The target is a phage tail fiber protein from Lysobacter.

Target sequence: MSLTTIARNQALDAIGLDSMSLHSAFPGATGANEISGGGYTRQACTFNASSGGVRTVSAVTNFSVGAGTVRWAGLWGGGVFKGYSPNGGSPKEFQVDPATDVISVPSHGYSDGETVVFYGGVIPTGLVEGTIYYARDVTTNTFKVAATLGGLPVDITAVAAPDCVVSRIVESTYGGADTHTINTWSVGLVF

Starting minibinder sequence: QDSIEMRIIFLGFQPANAEDELRVLQFLLDAMRDPDSPADADEIEQLEEYIREFAERRGLPFTQ

Folding the sequences together gives this model.
């Protein structure tokens, strides 16, 4: 294991993360759209020591929730919003061809109708950060997106910035008082 | 050197703002510059250029 792994561990530790939140829509830079009701409160968390450029929460986290839909989770440190992840998500680099609106993500594993979001960096023109899109025209390594299930492909008119990612997003909907569980959460830096 | 050759992605969460991302990248650079680091001069130079271009793209000052 190289010293760059040690450097990544040190950089992750500098963020300072001590609680989790749930959100019904894109949290943005401030932790907007945090859910409420049903006994919901932010839940304290601790992370294990960083190893291999990754750190993982030390325990399962349970949230009381009321009626509504959970789409994002957030992380806080000292009462300051630190960042977010889409519920059930795994970020991937992507490229887009604006002439065809085709998005390339090698071996992405998405199916037609997969709900996805784009976030980070500078979003390609035609897409809106944190908005749910529906995958269509899916192949092993490519897809297009529509704003509605079965809708027309979005017209994407600029390439992605290097920092921008795509991820699936799971919409967890509750009809009333219930429990939302984050079984694990790992954060890390990838080259 | 072309900044798009090196990419850094946060796994598992996206920092709330670009300033926090930059702070993490700067800590990474400082750790790689440590005299005991096995990182070579080319790796350090590539990360420096990546961070400079990241800051420019995101509208942040980078003075190091």
């Amino acid at each position: 294991m190289s010293l760059t792994t040690i450097a990544r561990n040190q950089a992750l530790d500098a963020i300072g993360l001590d609680s989790m939140s749930l959100h019904s829509a894109f949290p943005g830079a401030t932790g907007a759209n945090e859910i409420s009701g049903g006994g919901y409160t932010r839940q304290a968390c601790t992370f294990n020591a960083s190893s291999g450029g990754v750190r993982t929460v030390s325990a399962v986290t349970n949230f009381s929730v009321g009626a509504g839909t959970v789409r994002w989770a957030g992380l806080w440190g000292g009462g300051v919003f630190k960042g977010y992840s889409p519920n059930g998500g795994s970020p991937k680099e992507f490229q887009v061809d604006p002439a065809t609106d085709v998005i390339s993500v090698p071996s992405h594993g998405y199916s037609d109708g997969e709900t996805v979001v784009f976030y980070g960096g500078v979003i390609p023109t035609g897409l809106v950060e944190g908005t749910i899109y529906y995958a269509r025209d899916v192949t092993t390594n490519t897809f297009k997106v529509a704003a509605t299930l079965g809708g027309l492909p979005v017209d994407i008119t600029a390439v992605a910035a290097p920092d921008c990612v795509v991820s699936r997003i799971v919409e967890s909907t509750y009809g009333g008082a219930d429990t939302h569980t984050i079984n694990t959460w790992s954060v890390g830096l990838v080259f | 050197q072309d900044s798009i050759e090196m990419r850094i992605i946060f796994l598992g969460f996206q920092p709330a703002n670009a300033e926090d991302e930059l702070r993490v990248l700067q800590f990474l650079l400082d750790a790689m510059r440590d005299p005991d680091s096995p990182a070579d001069a080319d790796e350090i130079e590539q990360l420096e250029e990546y961070i400079r271009e990241f800051a420019e793209r995101r509208g942040l000052p980078f003075t190091q």

All structures and binding outcomes here are computed predictions, not laboratory measurements.

## Trial 1: L28E, R57K, R58K

Problem: The binder's L28 rests against target A7, R8 and F191, while its R57 and R58 form salt bridges with target D163. What do L28E, R57K and R58K do?

Solution: The variant ranks far below the starting design, which remains the template, the best design so far. It has no reliable modelled pose. Glutamate may suit a greasy contact poorly, or the lysines may fail to reproduce arginine's hydrogen bonds.

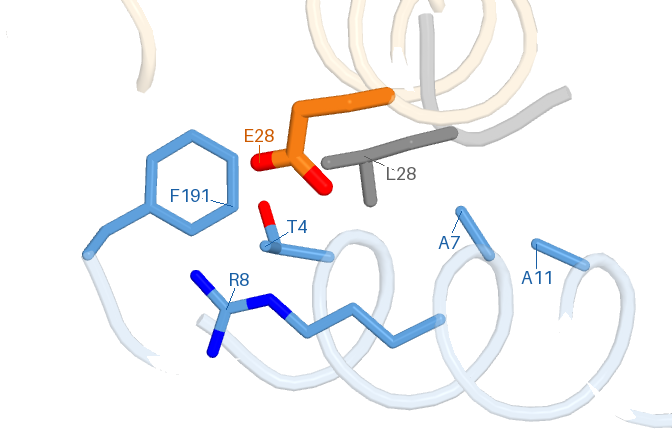
L28E near target A7, R8 and F191, with the old side chain gray, the new one orange and target residues blue. Each close-up shows one of several predicted models, with close polar atoms joined by dashes; a bond that most other predictions lack is treated as absent in the text.

## Trial 2: P15K, A16R

Problem: In a binder loop, P15 grazes target K82, G83 and Y84. Its neighbor A16 nestles against target A29, F81 and K82. How do P15K and A16R fare?

Solution: Computed binding goes down sharply, and the binder cannot be placed with confidence. Two long, positive side chains may crowd this spot or repel target K82.

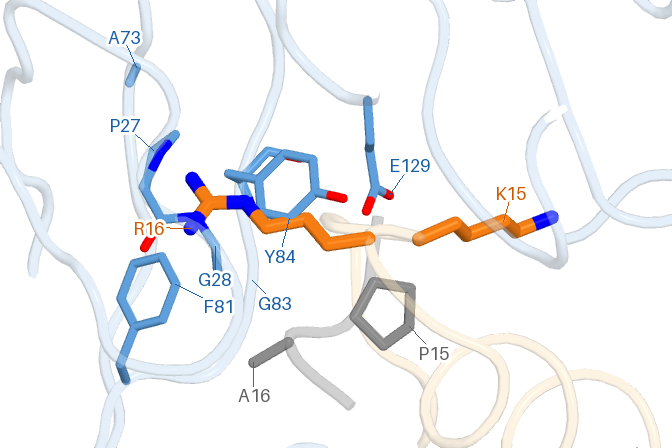
P15K and A16R laid onto the template's pose, near target F81, G83 and Y84.

## Trial 3: G12L, A31T

Problem: The backbone of binder loop residue G12 hydrogen-bonds to target S85 and W185. A31, in the binder's first helix, touches target A7 and Q10. What follows from G12L and A31T?

Solution: The predicted effect is strongly negative, with no dependable pose. Both swaps enlarge small residues, so either could be short of room.

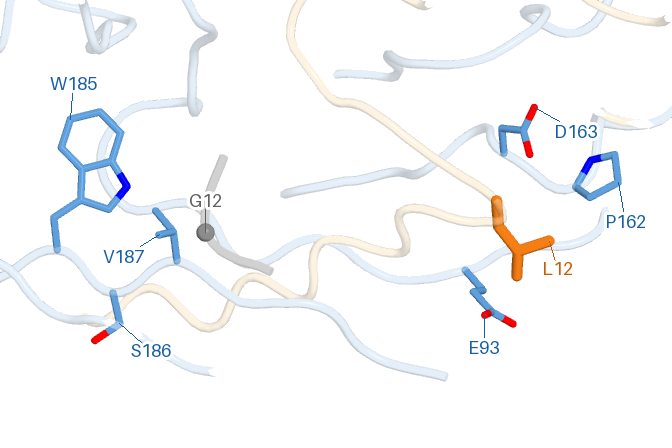
G12L laid onto the template's pose, beside target W185, S186 and V187.

## Trial 4: F13Y

Problem: The binder's loop residue F13 sits among target I15, L75, K82, G83 and V187. Does the hydroxyl added by F13Y matter?

Solution: The variant ranks higher and becomes the template. Y13 keeps the contacts with target L75, G83 and V187 but loses the others. A more polar ring tip may suit the site, though the contacts do not explain the gain.

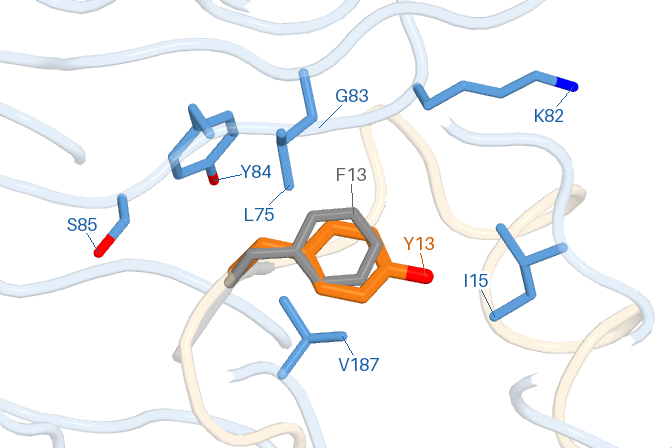
F13Y among target I15, L75, K82, G83 and V187.

## Trial 5: P38K, E43D, Y50T

Problem: Binder P38, in a loop, and E43, in the second helix, have no steady target contact. Farther along that helix, Y50 hydrogen-bonds to target D163. What happens with P38K, E43D and Y50T?

Solution: This design scores far below the template, and its placement is uncertain. Threonine is probably too short to reach target D163, but the swaps could also unsettle the binder's fold.

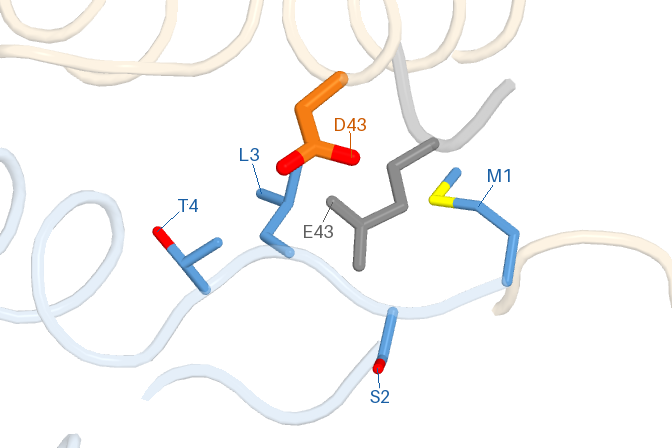
E43D near target M1, S2, L3 and T4.

## Trial 6: L11Y, L28H

Problem: On the binder's strand, L11 pairs its backbone with target G188 and touches V190. Binder L28 lies against target A7 and R8. Where do L11Y and L28H land?

Solution: They rank far lower, leaving no trustworthy pose. Tyrosine may be too bulky for the strand site, or histidine too polar for the helix contact.

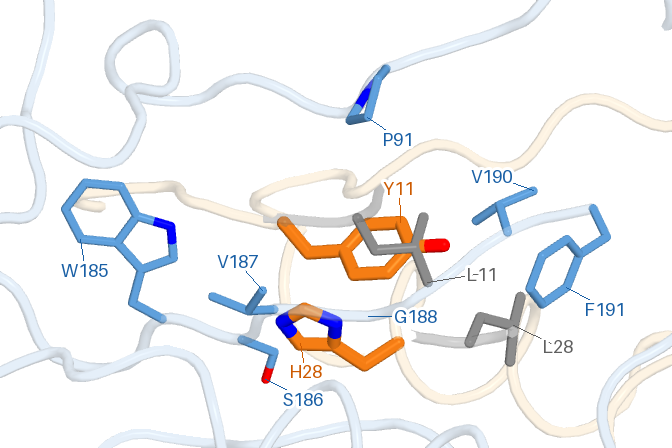
L11Y and L28H, with target G188, V190 and F191.

## Trial 7: L11K, Q14M

Problem: Binder L11 lies along target G188 and V190. The binder's loop residue Q14 shares a backbone hydrogen bond with target Y84 and touches Y84, Y119 and G120. What comes of L11K with Q14M?

Solution: Computed binding goes up, and both swaps are kept. Each new residue preserves those contacts. Elsewhere, binder R58 gains packing against target D163, while binder I9, G12 and Y50 lose contacts with target E93, S85 and D163, respectively. Methionine may suit the tyrosine rings, and lysine's hydrocarbon stem may stand in for leucine, but their contributions cannot be separated.

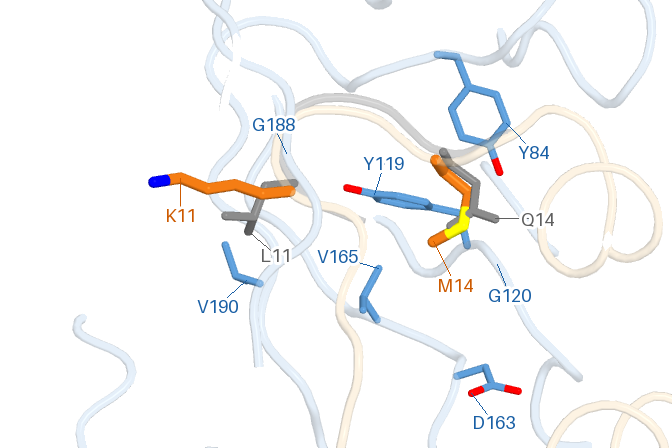
Q14M and L11K with target Y84, Y119, G188 and V190.

## Trial 8: A16R, P38L

Problem: Binder A16 fits against target A29, F81 and K82, while binder P38 only brushes target I6. How does the design respond to A16R and P38L?

Solution: The predicted effect is large and negative, with no convincing pose. A16R has now appeared in two steep drops, suggesting that arginine is too big here, although each time it has company.

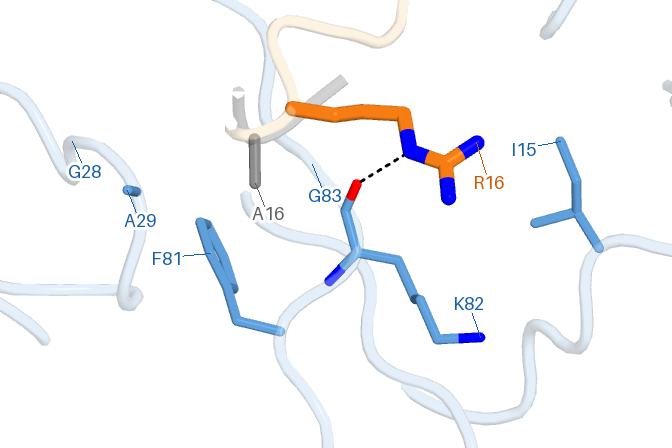
A16R beside target A29, F81 and K82.

## Trial 9: M6L, I9K, L47V

Problem: Binder loop residue M6 touches target L3, and strand residue I9 pairs with target V190. L47, in the binder's second helix, makes no steady target contact. What do M6L, I9K and L47V bring?

Solution: The trio scores above the template and is carried forward. L6 now meets target F191. K9 keeps the backbone pairing and adds a salt bridge to target E93, while binder R7 stops packing there. The new charge pair is a plausible reason, though no swap is tested alone.

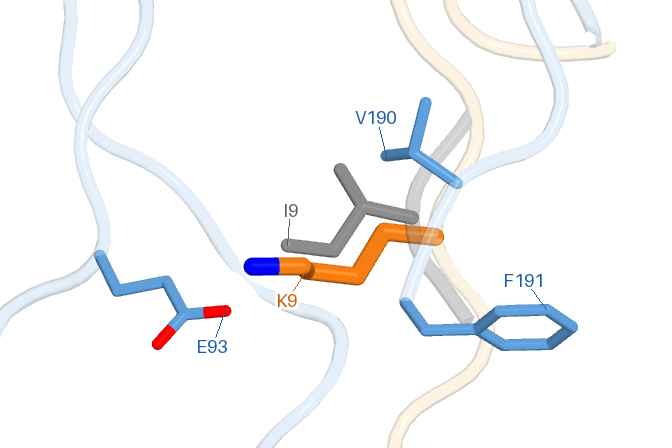
I9K with target E93, V190 and F191.

## Trial 10: I8V, A31F

Problem: Binder I8, just before the strand, leans on target F191, and binder A31 on target A7 and Q10. What is the effect of I8V and A31F?

Solution: Computed binding is about level, so the template stays. V8 still reaches target F191, and F31 adds target A11 to its contacts. Position 31 apparently has room for a ring.

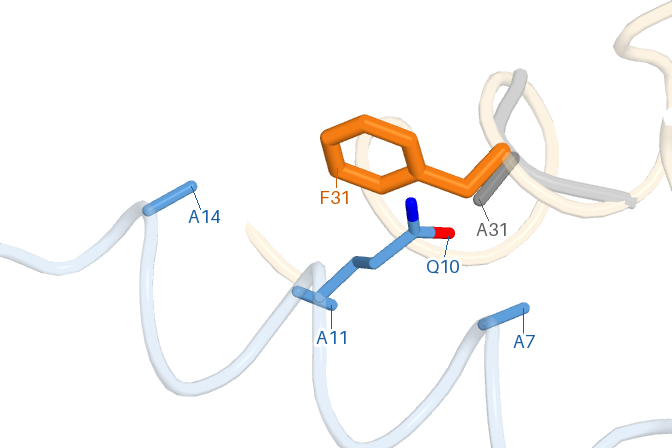
A31F beside target A7, Q10, A11 and A14.

## Trial 11: G12D, F27L

Problem: Binder G12 hydrogen-bonds to target W185, and F27, in the binder's first helix, covers target A11 and A14. How do G12D and F27L compare with the template?

Solution: They rank far lower, and no pose is reliable. Aspartate may strain a loop shaped around glycine, while leucine may cover the target's alanines less fully.

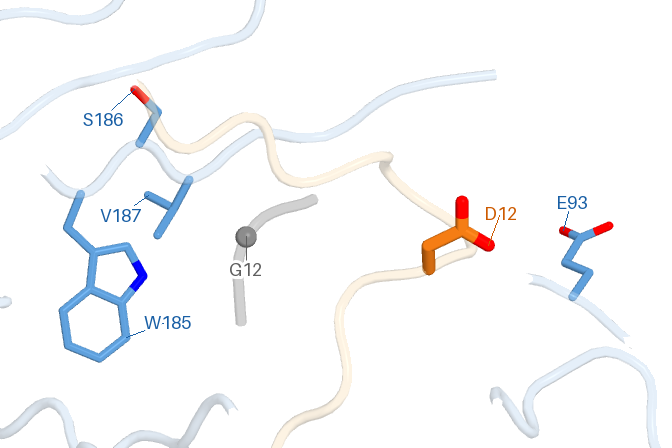
G12D laid onto the template's pose, near target E93, W185 and S186.

## Trial 12: R57Y, R58E

Problem: From the binder's second helix, R57 and R58 both form salt bridges with target D163, and R58 also touches target G121. What happens under R57Y and R58E?

Solution: Computed binding goes down steeply. Y57 only skims target V122, E58 has no steady partner, and binder F54 loses target D163. Binder R23 also ends up near the like-charged target K82. Losing both salt bridges and putting an acid near D163 is the likely cause.

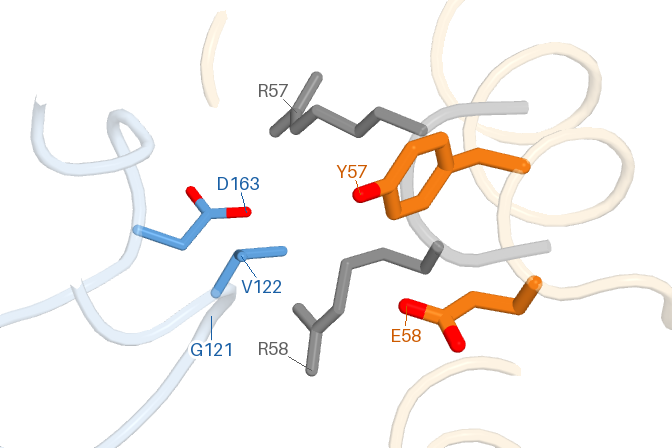
R57Y and R58E with target G121, V122 and D163.

## Trial 13: F27A

Problem: The ring of binder F27 spans A11 and A14 on a target helix. What does F27A do by itself?

Solution: It scores below the template. A27 retains target A11 but no longer reaches A14, so the cost probably comes from burying less nonpolar surface.

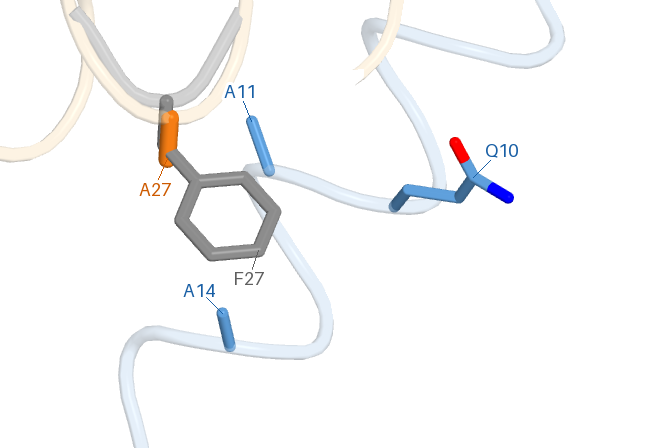
F27A opposite target Q10, A11 and A14.

## Trial 14: K9N, V24M, Q46F

Problem: Binder K9 engages target E93 and V190. In the binder's helices, V24 tucks against target I15 and L189, while Q46 has no lasting target contact. How do K9N, V24M and Q46F fare?

Solution: The predicted effect is heavily negative, and the binder's position is uncertain. Asparagine cannot form the salt bridge, but the earlier I9 held a pose without it, so crowding by M24 or an indirect effect of F46 may contribute.

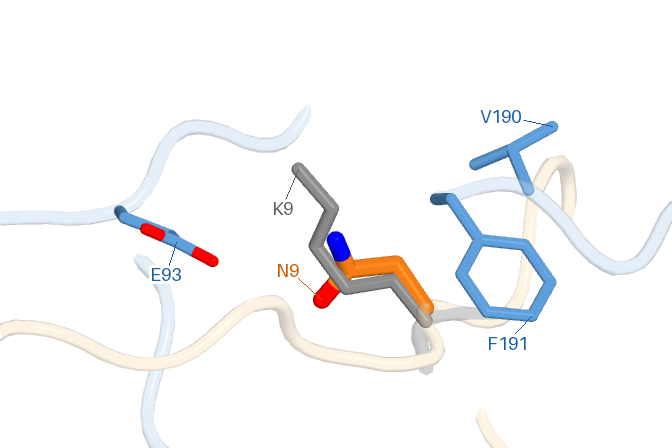
K9N near target E93, V190 and F191.

## Trial 15: G12N, F54H

Problem: Binder G12 bonds through its backbone to target W185, and F54, in the binder's second helix, rests on target D163. What results from G12N and F54H?

Solution: The pair ranks far lower. Both contacts survive, and N12 and binder Y13 add hydrogen bonds to the backbones of target S186 and K82, respectively. Binder K11 loses its packing on target V190. These contacts do not explain so large a drop; loop strain or the cost of burying polar groups might.

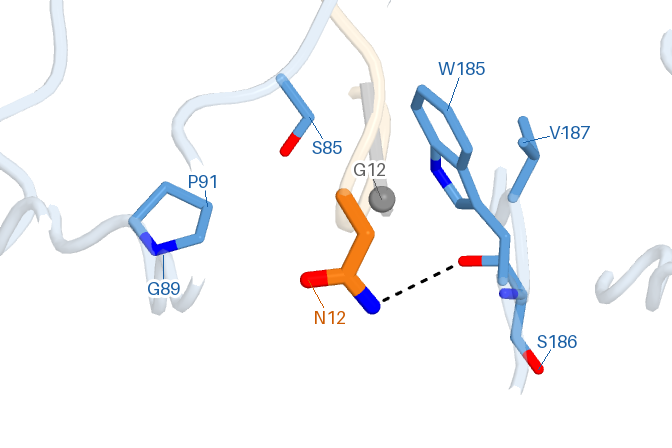
G12N among target S85, W185, S186 and V187.

## Trial 16: N17T, L28M

Problem: Binder loop residue N17 hardly reaches target A29, and binder L28 sits against target A7 and R8. What changes with N17T and L28M?

Solution: The predicted effect is positive, and both swaps enter the template. T17 settles against target A29, while M28 keeps leucine's partners. Binder R57 also gains packing on target P162. Threonine's methyl group may make a snugger fit with the alanine.

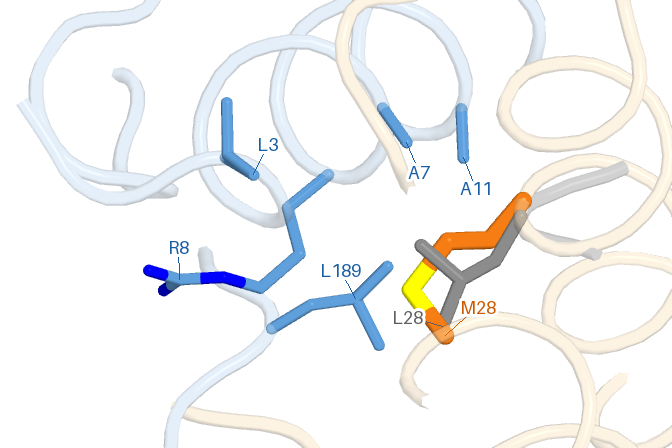
L28M near target A7, R8, A11 and L189.

## Trial 17: F27A, M28L, E48R

Problem: Binder F27 now touches target Q10, A11 and A14, and binder M28 touches target A7 and R8. E48, in the binder's second helix, has no steady target partner. Where do F27A, M28L and E48R rank?

Solution: They roughly tie with the template, which is retained. A27 touches only target A11, L28 keeps methionine's contacts, and R48 makes no steady ones. The contacts do not show why the earlier cost of F27A disappears; E48R or the presence of T17 may offset it.

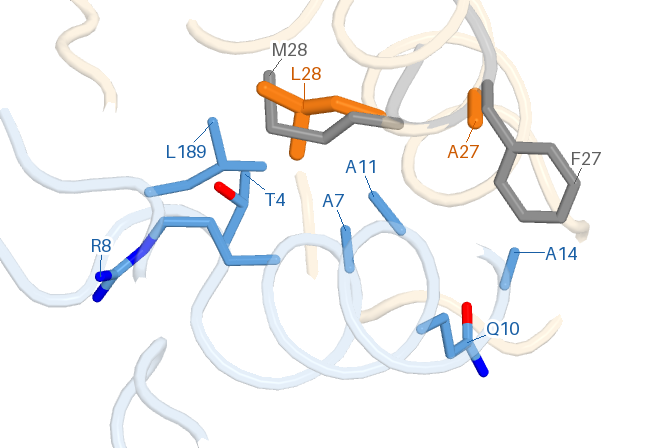
F27A and M28L facing target A7, R8, Q10, A11 and A14.

## Trial 18: M28L

Problem: Binder M28 lies against target A7 and R8. What does M28L do alone?

Solution: Computed binding is essentially unchanged, and the template keeps M28. Leucine touches the same residues. The two seem interchangeable here, which points to N17T as the likely source of the gain in trial 16.

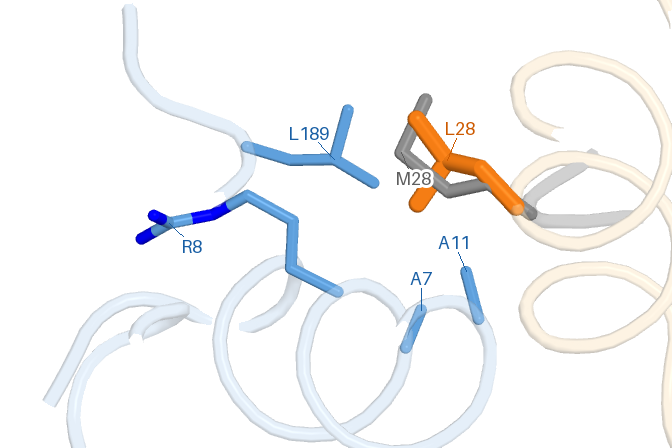
M28L beside target A7, R8, A11 and L189.

## The final design

The best design comes from trial 16 and ranks far above the start in predicted binding. It carries M6L, I9K, L11K, F13Y, Q14M, N17T, L28M and L47V, and its interface is modelled with confidence.

Final sequence: QDSIELRIKFKGYMPATAEDELRVLQFMLDAMRDPDSPADADEIEQVEEYIREFAERRGLPFTQ

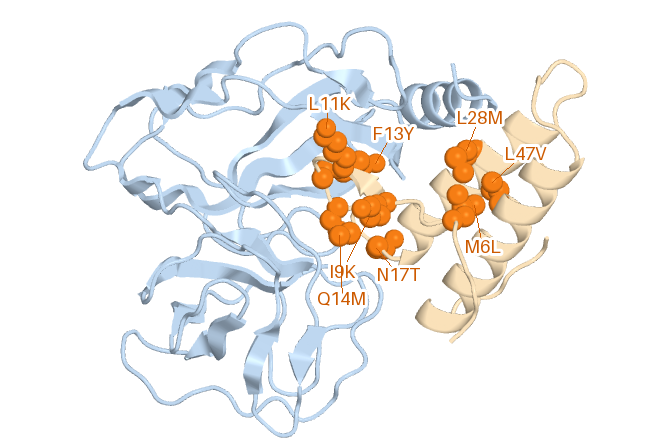
The final complex, with the target pale blue, the binder pale orange and side chains that differ from the start as orange spheres.

## What this target wants

The predictions favor a binder strand whose positions 9 and 11 pair with the backbone of target V190 and G188. Lysine fits both, and at 9 it reaches target E93. Nonpolar binder residues at 6, 8 and 10 cover target F191 and L189. In the following loop, the favored set is G12, Y13 against target L75 and V187, M14 against target Y84 and Y119, and compact A16 and T17 by target A29.

On the binder's first helix, the models prefer nonpolar side chains facing the target helix: valine at 24, leucine or methionine at 28, and phenylalanine at 27, although that ring is dispensable in one combination. On the second, they favor F54, R57 and R58 around target D163.

The predictions argue against replacing binder G12, putting arginine at 16, placing polar residues at 28, or giving up the arginine pair. Each warning comes from combined swaps, so the blame on any single residue remains an inference.